Side-chain replacements in an antibody Fv modelled against a Flavobacterium zinc finger protein

The target is a CHC2-type zinc finger protein from Flavobacterium, possibly just one domain of it: MEISVIKQNLPLVNVLQHYNLKEDKNNMLRCPFHDDSTASLQVSFSQNKYKCHACDKKGDVIQFVQDYEKYKRFSWFV

The starting binder is an antibody Fv: VH: QVQLQESGAEVMKPGASVKISCKATGYTDTSGLMEWVKQRPGHGLEWIGEIHMVFGLAYYNEKFKGKATFTADTSSNTAYMQLSSLTSEDSAVYYCARDDYGITYWGQGTTLTVSS VL: DIELTQSPATLSVTPGDSVSLSCRASQSAGEGLHWYQQKSHESPRLLIKYASKTASGIPSRFSGSGSGTDFTLSINSVETEDFGMYFCQQLDSLPMTFGGGTKLEIK

This is the structural model for those sequences.
């Protein structure tokens, strides 16, 4: 599988806002990609990247959109 | 109720390019993704890829990278697929489809015939 | 890529028979597998989503089961309108892939 990227300036902060996700003042939030009771997903707006320290999901903003859309696809199931 | 209306059938010569449109109407939820699927006679269904209608991000099956290009016009709720450098292998029916907890809505299909 | 293998390729039955169609994945697709029916000159029709959930408006004679690598579509008491092609699709990982199909035909 390849994710072809049309080169765009898509800030992760805008993606989080679109998904109604809000980081705390330490740039951490509850990870949507696993059953997370604490803020374990770290975002870097300067690098436009994320990493969950609990489930090891990580990547750039394009990967975040892909991961989140998969999460949405299966969230109804749960 | 979402309905997907694709552009009409096309007859093209080898080497040309074509742009197929898919307009969603009866819209209830922006949800993210429009899927594109190819079906040749006697062949199965092949996933070409998908485009996020809000962010404009396109994800392609490696098999179609360089062949297909997706764009979207959010204001008209229309997705586009351009196929380039057409060959007879591109003759097929092309579907757009919308994911609403499963690919639930399919366009009527656009028949492309590439002939010399 | 997750390869989906459908069997049998063709299934010849008499109306009223009950049948099972198989879809096997080359690696686990979890429950991220859909079943479609396609009749000649029509768009695919979603029958079963997420392995076992019947799509809206689908007759109760259709059911799905399985998870991981082995999936089954069951049709209890086949009706004449059920003849056509059946495809499975996995959406667990990209690229999404489809099985090669099972043709259900009248014996």
């Amino acid at each position: 599988m390849e994710i072809s990227v049309i080169k765009q300036n898509l800030p992760l902060v805008n993606v989080l806002q679109h998904y109604n996700l809000k980081e705390d003042k330490n740039n951490m939030l509850r990870c949507p990609f696993h059953d997370d009771s604490t803020a374990s997903l770290q975002v870097s707006f300067s690098q436009n990247k994320y990493k969950c320290h609990a489930c090891d999901k990580k990547g750039d903003v394009i990967q975040f959109v892909q991961d989140y859309e998969k999460y949405k696809r299966f969230s109804w199931f749960v | 109720q979402v309905q997907l209306q694709e552009s009409g059938a096309e007859v093209m010569k080898p080497g040309a390019s074509v742009k197929i449109s898919c307009k969603a109407t009866g819209y209830t939820d922006t949800s993210g993704l429009m899927e594109w699927v190819k079906q040749r006679p006697g062949h199965g269904l092949e996933w070409i890829g998908e485009i996020h209608m809000v962010f404009g991000l396109a994800y392609y099956n490696e098999k179609f990278k360089g062949k297909a290009t997706f764009t979207a016009d959010t204001s008209s709720n229309t997705a586009y697929m351009q196929l380039s450098s057409l060959t007879s292998e591109d003759s097929a029916v092309y579907y757009c489809a919308r994911d609403d907890y499963g690919i639930t809505y399919w366009g009527q299909g656009t028949t492309l015939t590439v002939s010399s | 890529d997750i390869e989906l293998t459908q069997s049998p390729a063709t299934l010849s039955v008499t109306p009223g028979d009950s049948v099972s169609l198989s879809c096997r994945a080359s690696q686990s697709a979890g429950e991220g597998l859909h079943w479609y029916q396609q009749k000649s000159h029509e768009s695919p029709r979603l029958l079963i989503k997420y392995a076992s959930k019947t799509a809206s408006g689908i007759p109760s004679r259709f059911s799905g089961s399985g998870s991981g690598t082995d999936f089954t579509l069951s049709i209890n008491s086949v009706e004449t309108e059920d003849f056509g092609m059946y495809f499975c699709q996995q959406l667990d990982s990209l690229p999404m892939t489809f099985g090669g199909g099972t043709k259900l035909e009248i014996k």

The site is mostly helical. Target residues Leu10, Val15, Tyr19, Ile62 and Val65 form a hydrophobic patch beside His18, and heavy-chain CDR-H2 lies across it. The target's Glu69, Lys70, Lys72 and Arg73 make a charged stretch, followed by the aromatic Phe74, Trp76 and Phe77, and here CDR-H3 and the light chain approach. Numbering is sequential along each chain, with no antibody scheme applied.

All the structures and effects on binding here come from computation, not experiment. Each variant is built on the best design so far, the incumbent, and compared with it.

Computationally, the variant carrying phenylalanine in place of light-chain Met96 binds comparably to the incumbent, which is still the starting design. Either side chain only grazes the target's Arg73 from CDR-L3. Elsewhere, that arginine loses its salt bridge with heavy-chain Asp99 and its packing with light-chain Leu91, while CDR-H2 picks up contacts with target Ile6 and Gln8. Gains and losses may cancel, and the replacement is not kept.

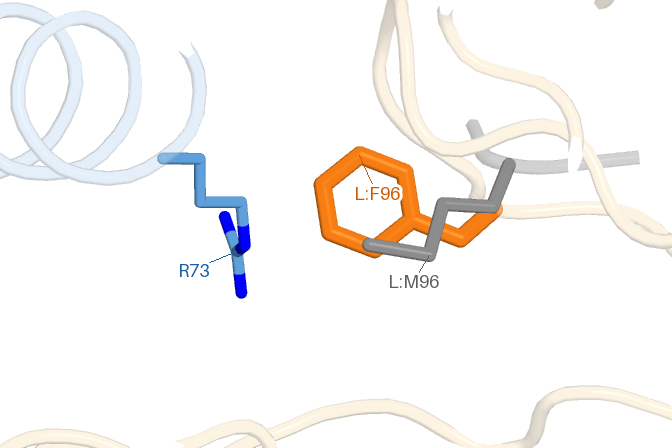
Phenylalanine in place of light-chain Met96 near target Arg73, with the old side chain gray, the new one orange and the target blue. These views use one predicted model apiece and draw its polar contacts as dashes; the text goes by what most predictions agree on, which may be fewer bonds.

Histidine in place of heavy-chain Leu57, together with asparagine in place of light-chain Tyr50, renders the modelled binder less sticky toward the target. Histidine keeps the leucine's contacts with target Ile62 and Val65 but trades Leu10 for Val5. In CDR-L2, the tyrosine hydrogen-bonds to the backbone of target Arg73 and lies against Arg73, Phe74, Trp76 and Phe77, whereas the small asparagine reaches only Phe74. Both replacements put a more polar group on a greasy surface, so either could be responsible, and both are dropped.

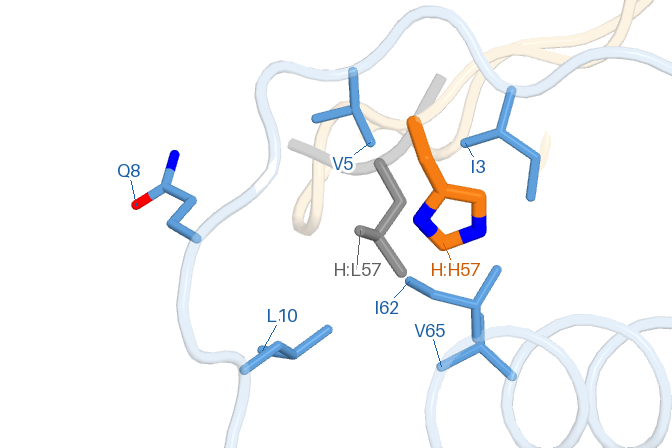
Histidine in place of heavy-chain Leu57, with target residues including Val5, Leu10, Ile62 and Val65.

Swapped into the incumbent, glutamate in place of light-chain Asp92 leaves predicted binding about where it was. The backbone hydrogen bond to target Lys70 survives, and the longer side chain adds a salt bridge to the same lysine. An ion pair can repay little more than the cost of shedding its water, which may be the case here. Aspartate stays.

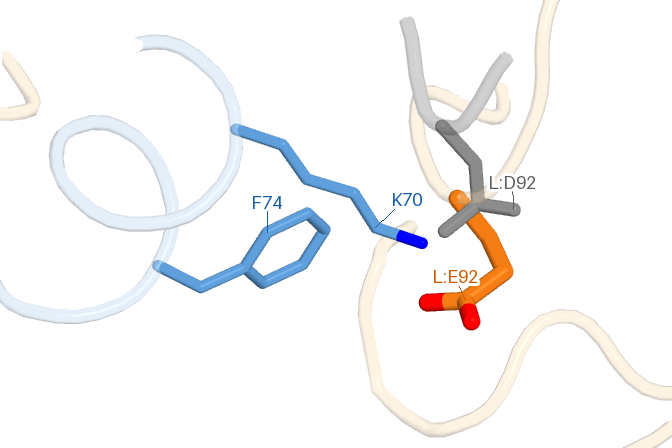
Glutamate in place of light-chain Asp92, with target Lys70 and Phe74.

With serine in place of heavy-chain Phe55 and phenylalanine in place of heavy-chain Tyr59, computed binding is far poorer than the incumbent's. The model no longer settles on a reliable arrangement, so only the old contacts can guide us. Phe55 sits against target Leu10, Val15, His18, Tyr19 and Val65, a surface serine is much too small to cover. Tyr59 rests on target Ile3, Ile62 and Gln66 and hydrogen-bonds to the Ile62 backbone, and phenylalanine lacks its hydroxyl. Losing the ring at 55 looks the greater injury, though this pair cannot prove it. Neither is kept.

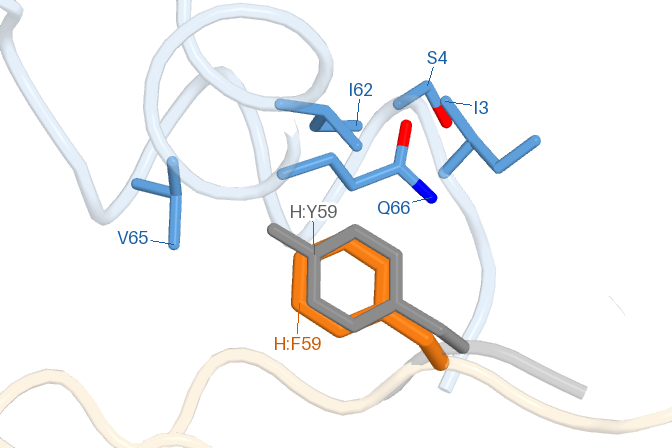
Phenylalanine in place of heavy-chain Tyr59, with target residues including Ile3, Ile62 and Gln66.

Proline in place of heavy-chain Ala58 and valine in place of heavy-chain Tyr101 make the binder no more or less sticky in the model. Proline settles against target Ile3, which the alanine only brushes, while neighbouring heavy-chain Tyr59 loses its hydrogen bond. In CDR-H3, valine meets target Trp76 just as the tyrosine does, suggesting that this contact needs no aromatic partner. The incumbent stands.

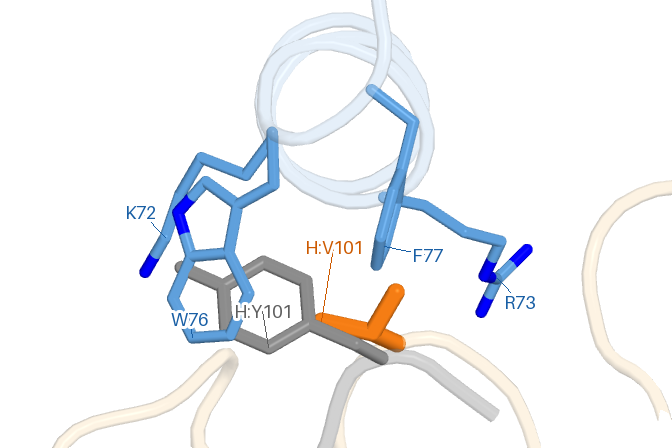
Valine in place of heavy-chain Tyr101, with target Lys72, Arg73, Trp76 and Phe77.

Introduced into CDR-H3, histidine in place of heavy-chain Asp99 is predicted to boost binding. The aspartate's salt bridge with target Arg73 gives way to a glancing contact, and light-chain Asp92 forms a salt bridge with target Lys70. That new pair is an incomplete explanation, since glutamate makes a similar one to no benefit. Perhaps a carboxylate at 99 costs more to desolvate than the arginine returns. This variant becomes the incumbent.

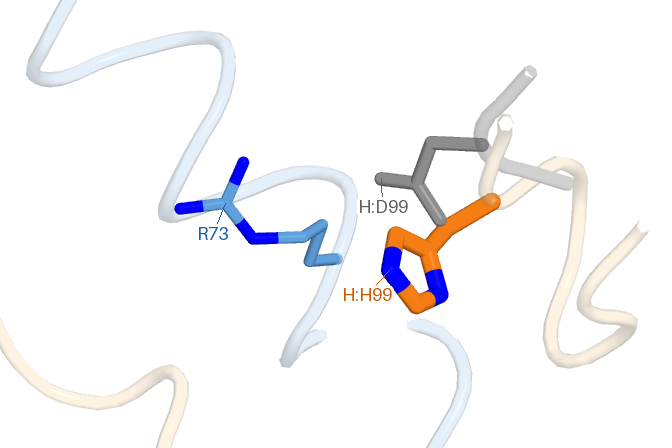
Histidine in place of heavy-chain Asp99, with target Arg73.

The variant carrying lysine in place of heavy-chain Val54 is computed to bind less well than the incumbent. Both side chains lie against target His18, but with lysine, heavy-chain Tyr59 loses its hold on target Ile62 and Gln66. A long, charged side chain may suit the rim of the hydrophobic patch less well than a compact, nonpolar one. Valine stays.

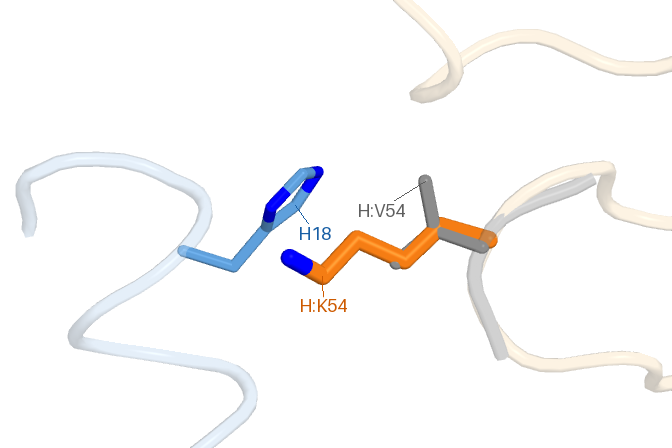
Lysine in place of heavy-chain Val54, with target His18.

Lysine in place of heavy-chain Tyr101, combined with phenylalanine in place of light-chain Met96, renders the modelled binder stickier. In the incumbent, the tyrosine only skims target Trp76 and the methionine only skims target Arg73; both new residues make firm contact with those partners. Light-chain Leu91 also gains a backbone hydrogen bond to Arg73. Lysine along an indole and arginine against a phenyl ring are both familiar pairings of a cation with an aromatic group. Phe96 alone makes no difference in the starting design, but the background has changed, so the credit cannot be divided. Heavy-chain Tyr59 again lets go of target Ile62 and Gln66, so that loss alone probably does not explain the Lys54 result. Both replacements are carried forward.

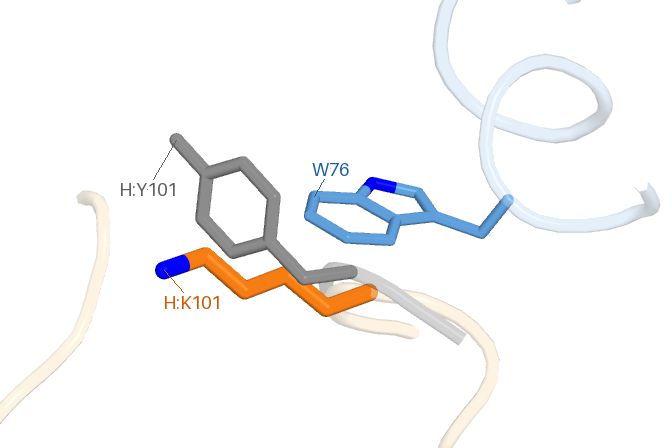
Lysine in place of heavy-chain Tyr101, with target Trp76.

Placed in CDR-L1, lysine in place of light-chain Gly30 impairs predicted binding. The glycine has no lasting contact with the target, while the lysine brings a positive charge near target Lys70, and the backbone hydrogen bond from light-chain Leu91 to target Arg73 disappears. Repulsion is the natural reading, although the loop may also miss glycine's flexibility. Glycine is retained.

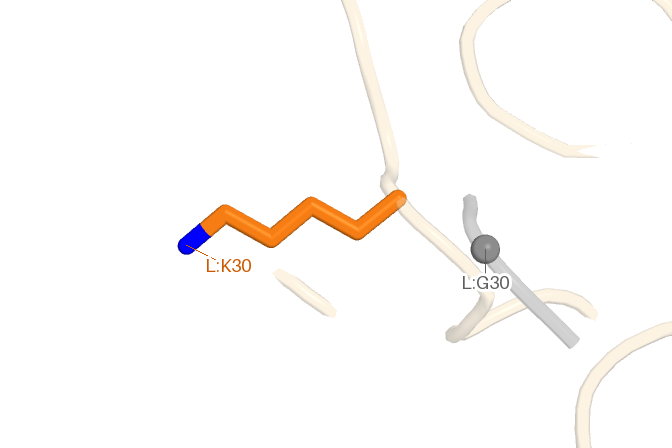
Lysine in place of light-chain Gly30, with no target residue close enough to be drawn.

Computationally, the binder with tryptophan in place of heavy-chain Tyr59 is on a par with the incumbent. The tyrosine by now only brushes target Gln66, and the larger indole rests on both Gln66 and Ile62. The binder shifts, however, and light-chain Leu91 loses both its hydrogen bond and its packing with target Arg73. What one end of the interface gains, the other seems to pay for, and tyrosine stays.

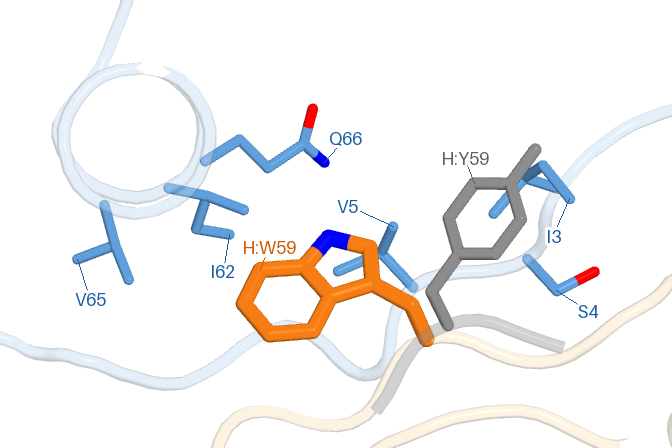
Tryptophan in place of heavy-chain Tyr59, with target residues including Ile62, Val65 and Gln66.

Aspartate in place of heavy-chain Phe55 makes the binder far less sticky by prediction. As with the variant containing serine here, no dependable arrangement emerges, but this time the replacement is alone. It removes the ring from target Leu10, Val15, His18, Tyr19 and Val65 and offers that largely nonpolar surface a carboxylate. Together, the two results suggest that Phe55 anchors the complex, and it remains in place.

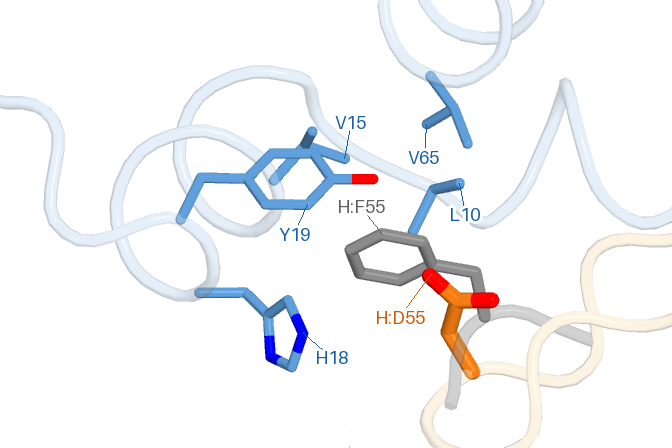
Aspartate in place of heavy-chain Phe55, laid onto the earlier design's pose, with target Leu10, Val15, His18, Tyr19 and Val65.

Swapped into CDR-H1, glutamine in place of heavy-chain Asp29 and phenylalanine in place of heavy-chain Leu33 weaken predicted binding. Neither residue at 29 engages the target consistently. Leu33 touches only target Glu69, while phenylalanine also reaches Val65 and Gln66. The binder moves, gaining heavy-chain hydrogen bonds to target His18, Ile62 and Gln66 but pulling light-chain Leu91 away from target Arg73. The bulky ring may wedge the Fv into a poorer position, although an effect of Gln29 cannot be excluded. Both are dropped.

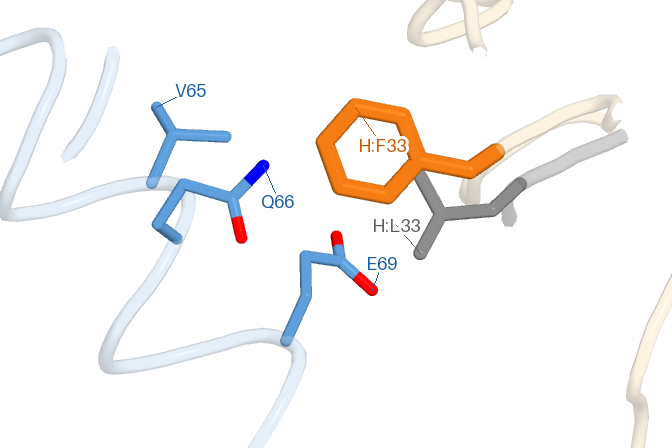
Phenylalanine in place of heavy-chain Leu33, with target Val65, Gln66 and Glu69.

The variant carrying threonine in place of heavy-chain Leu33 is computed to bind better than the incumbent. The leucine's contact with target Glu69 goes, and threonine makes no lasting one of its own, so no new interaction accounts for the gain. Possibly a smaller, more polar residue stops crowding the glutamate and lets it stay hydrated, which would also fit the phenylalanine result. This variant becomes the incumbent.

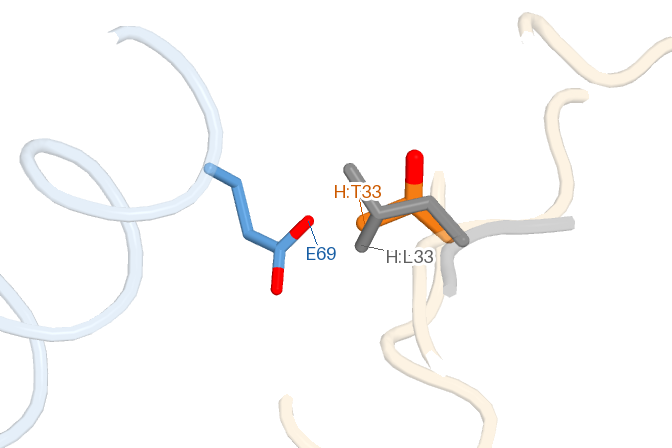
Threonine in place of heavy-chain Leu33, with target Glu69.

Tyrosine in place of light-chain Glu31 leaves the modelled binder about as sticky as before. The glutamate lies against target Phe77 from CDR-L1, whereas the tyrosine gives up that contact and only grazes Phe74. Offering a ring to the target's aromatic cluster apparently achieves little if it does not seat there. Glutamate stays.

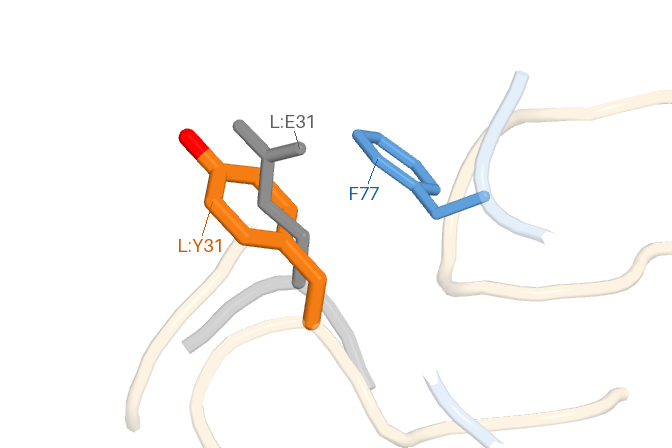
Tyrosine in place of light-chain Glu31, with target Phe77.

Swapped into CDR-L3, isoleucine in place of light-chain Leu91 does not appreciably alter predicted binding. The backbone hydrogen bond to target Arg73 persists, while side-chain packing moves from Arg73 to Phe74. Light-chain Lys53 gains contact with target Val78, and light-chain Asp92 a backbone hydrogen bond to Arg73, without net benefit. The position seems to accept either isomer, and leucine is retained.

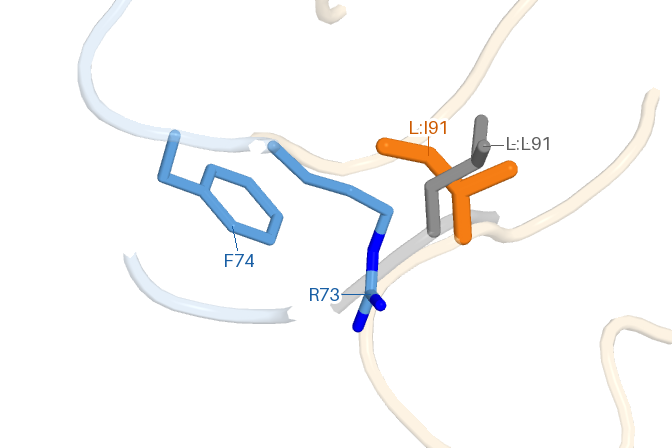
Isoleucine in place of light-chain Leu91, with target Arg73 and Phe74.

The best design overall therefore carries heavy-chain Thr33, His99 and Lys101 and light-chain Phe96. It is predicted to bind far better than the start, with moderate confidence in the modelled interface. Its sequence is: VH: QVQLQESGAEVMKPGASVKISCKATGYTDTSGTMEWVKQRPGHGLEWIGEIHMVFGLAYYNEKFKGKATFTADTSSNTAYMQLSSLTSEDSAVYYCARHDKGITYWGQGTTLTVSS VL: DIELTQSPATLSVTPGDSVSLSCRASQSAGEGLHWYQQKSHESPRLLIKYASKTASGIPSRFSGSGSGTDFTLSINSVETEDFGMYFCQQLDSLPFTFGGGTKLEIK

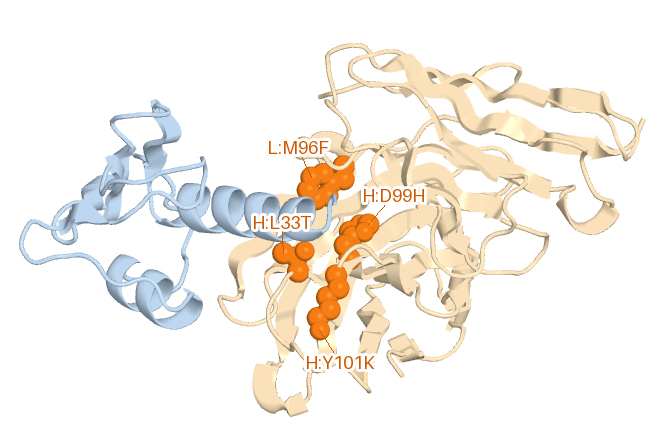
The whole final complex, with the target pale blue, the binder pale orange and the side chains that differ from the start as orange spheres.

The predictions favor a binder that covers both the target's hydrophobic patch and its aromatic cluster. The patch wants a large nonpolar ring at heavy-chain 55, flanked by the aliphatic Val54 and Leu57, with heavy-chain His52 hydrogen-bonding to target Glu69. The cluster is served by light-chain Tyr50, though its replacement is tested only in a pair, and by heavy-chain Lys101 on target Trp76. Around target Arg73, the models prefer histidine to aspartate at heavy-chain 99, and the best design surrounds the arginine with light-chain Phe96 and Leu91, while light-chain Asp92 pairs with target Lys70. Heavy-chain 33, near target Glu69, does best with the small, polar threonine.

The predictions argue against a small polar or charged residue at heavy-chain 55, lysine at heavy-chain 54, positive charge near target Lys70, and probably bulk at heavy-chain 33. An extra salt bridge or a larger ring is no improvement in itself, particularly when the binder must shift to accommodate it.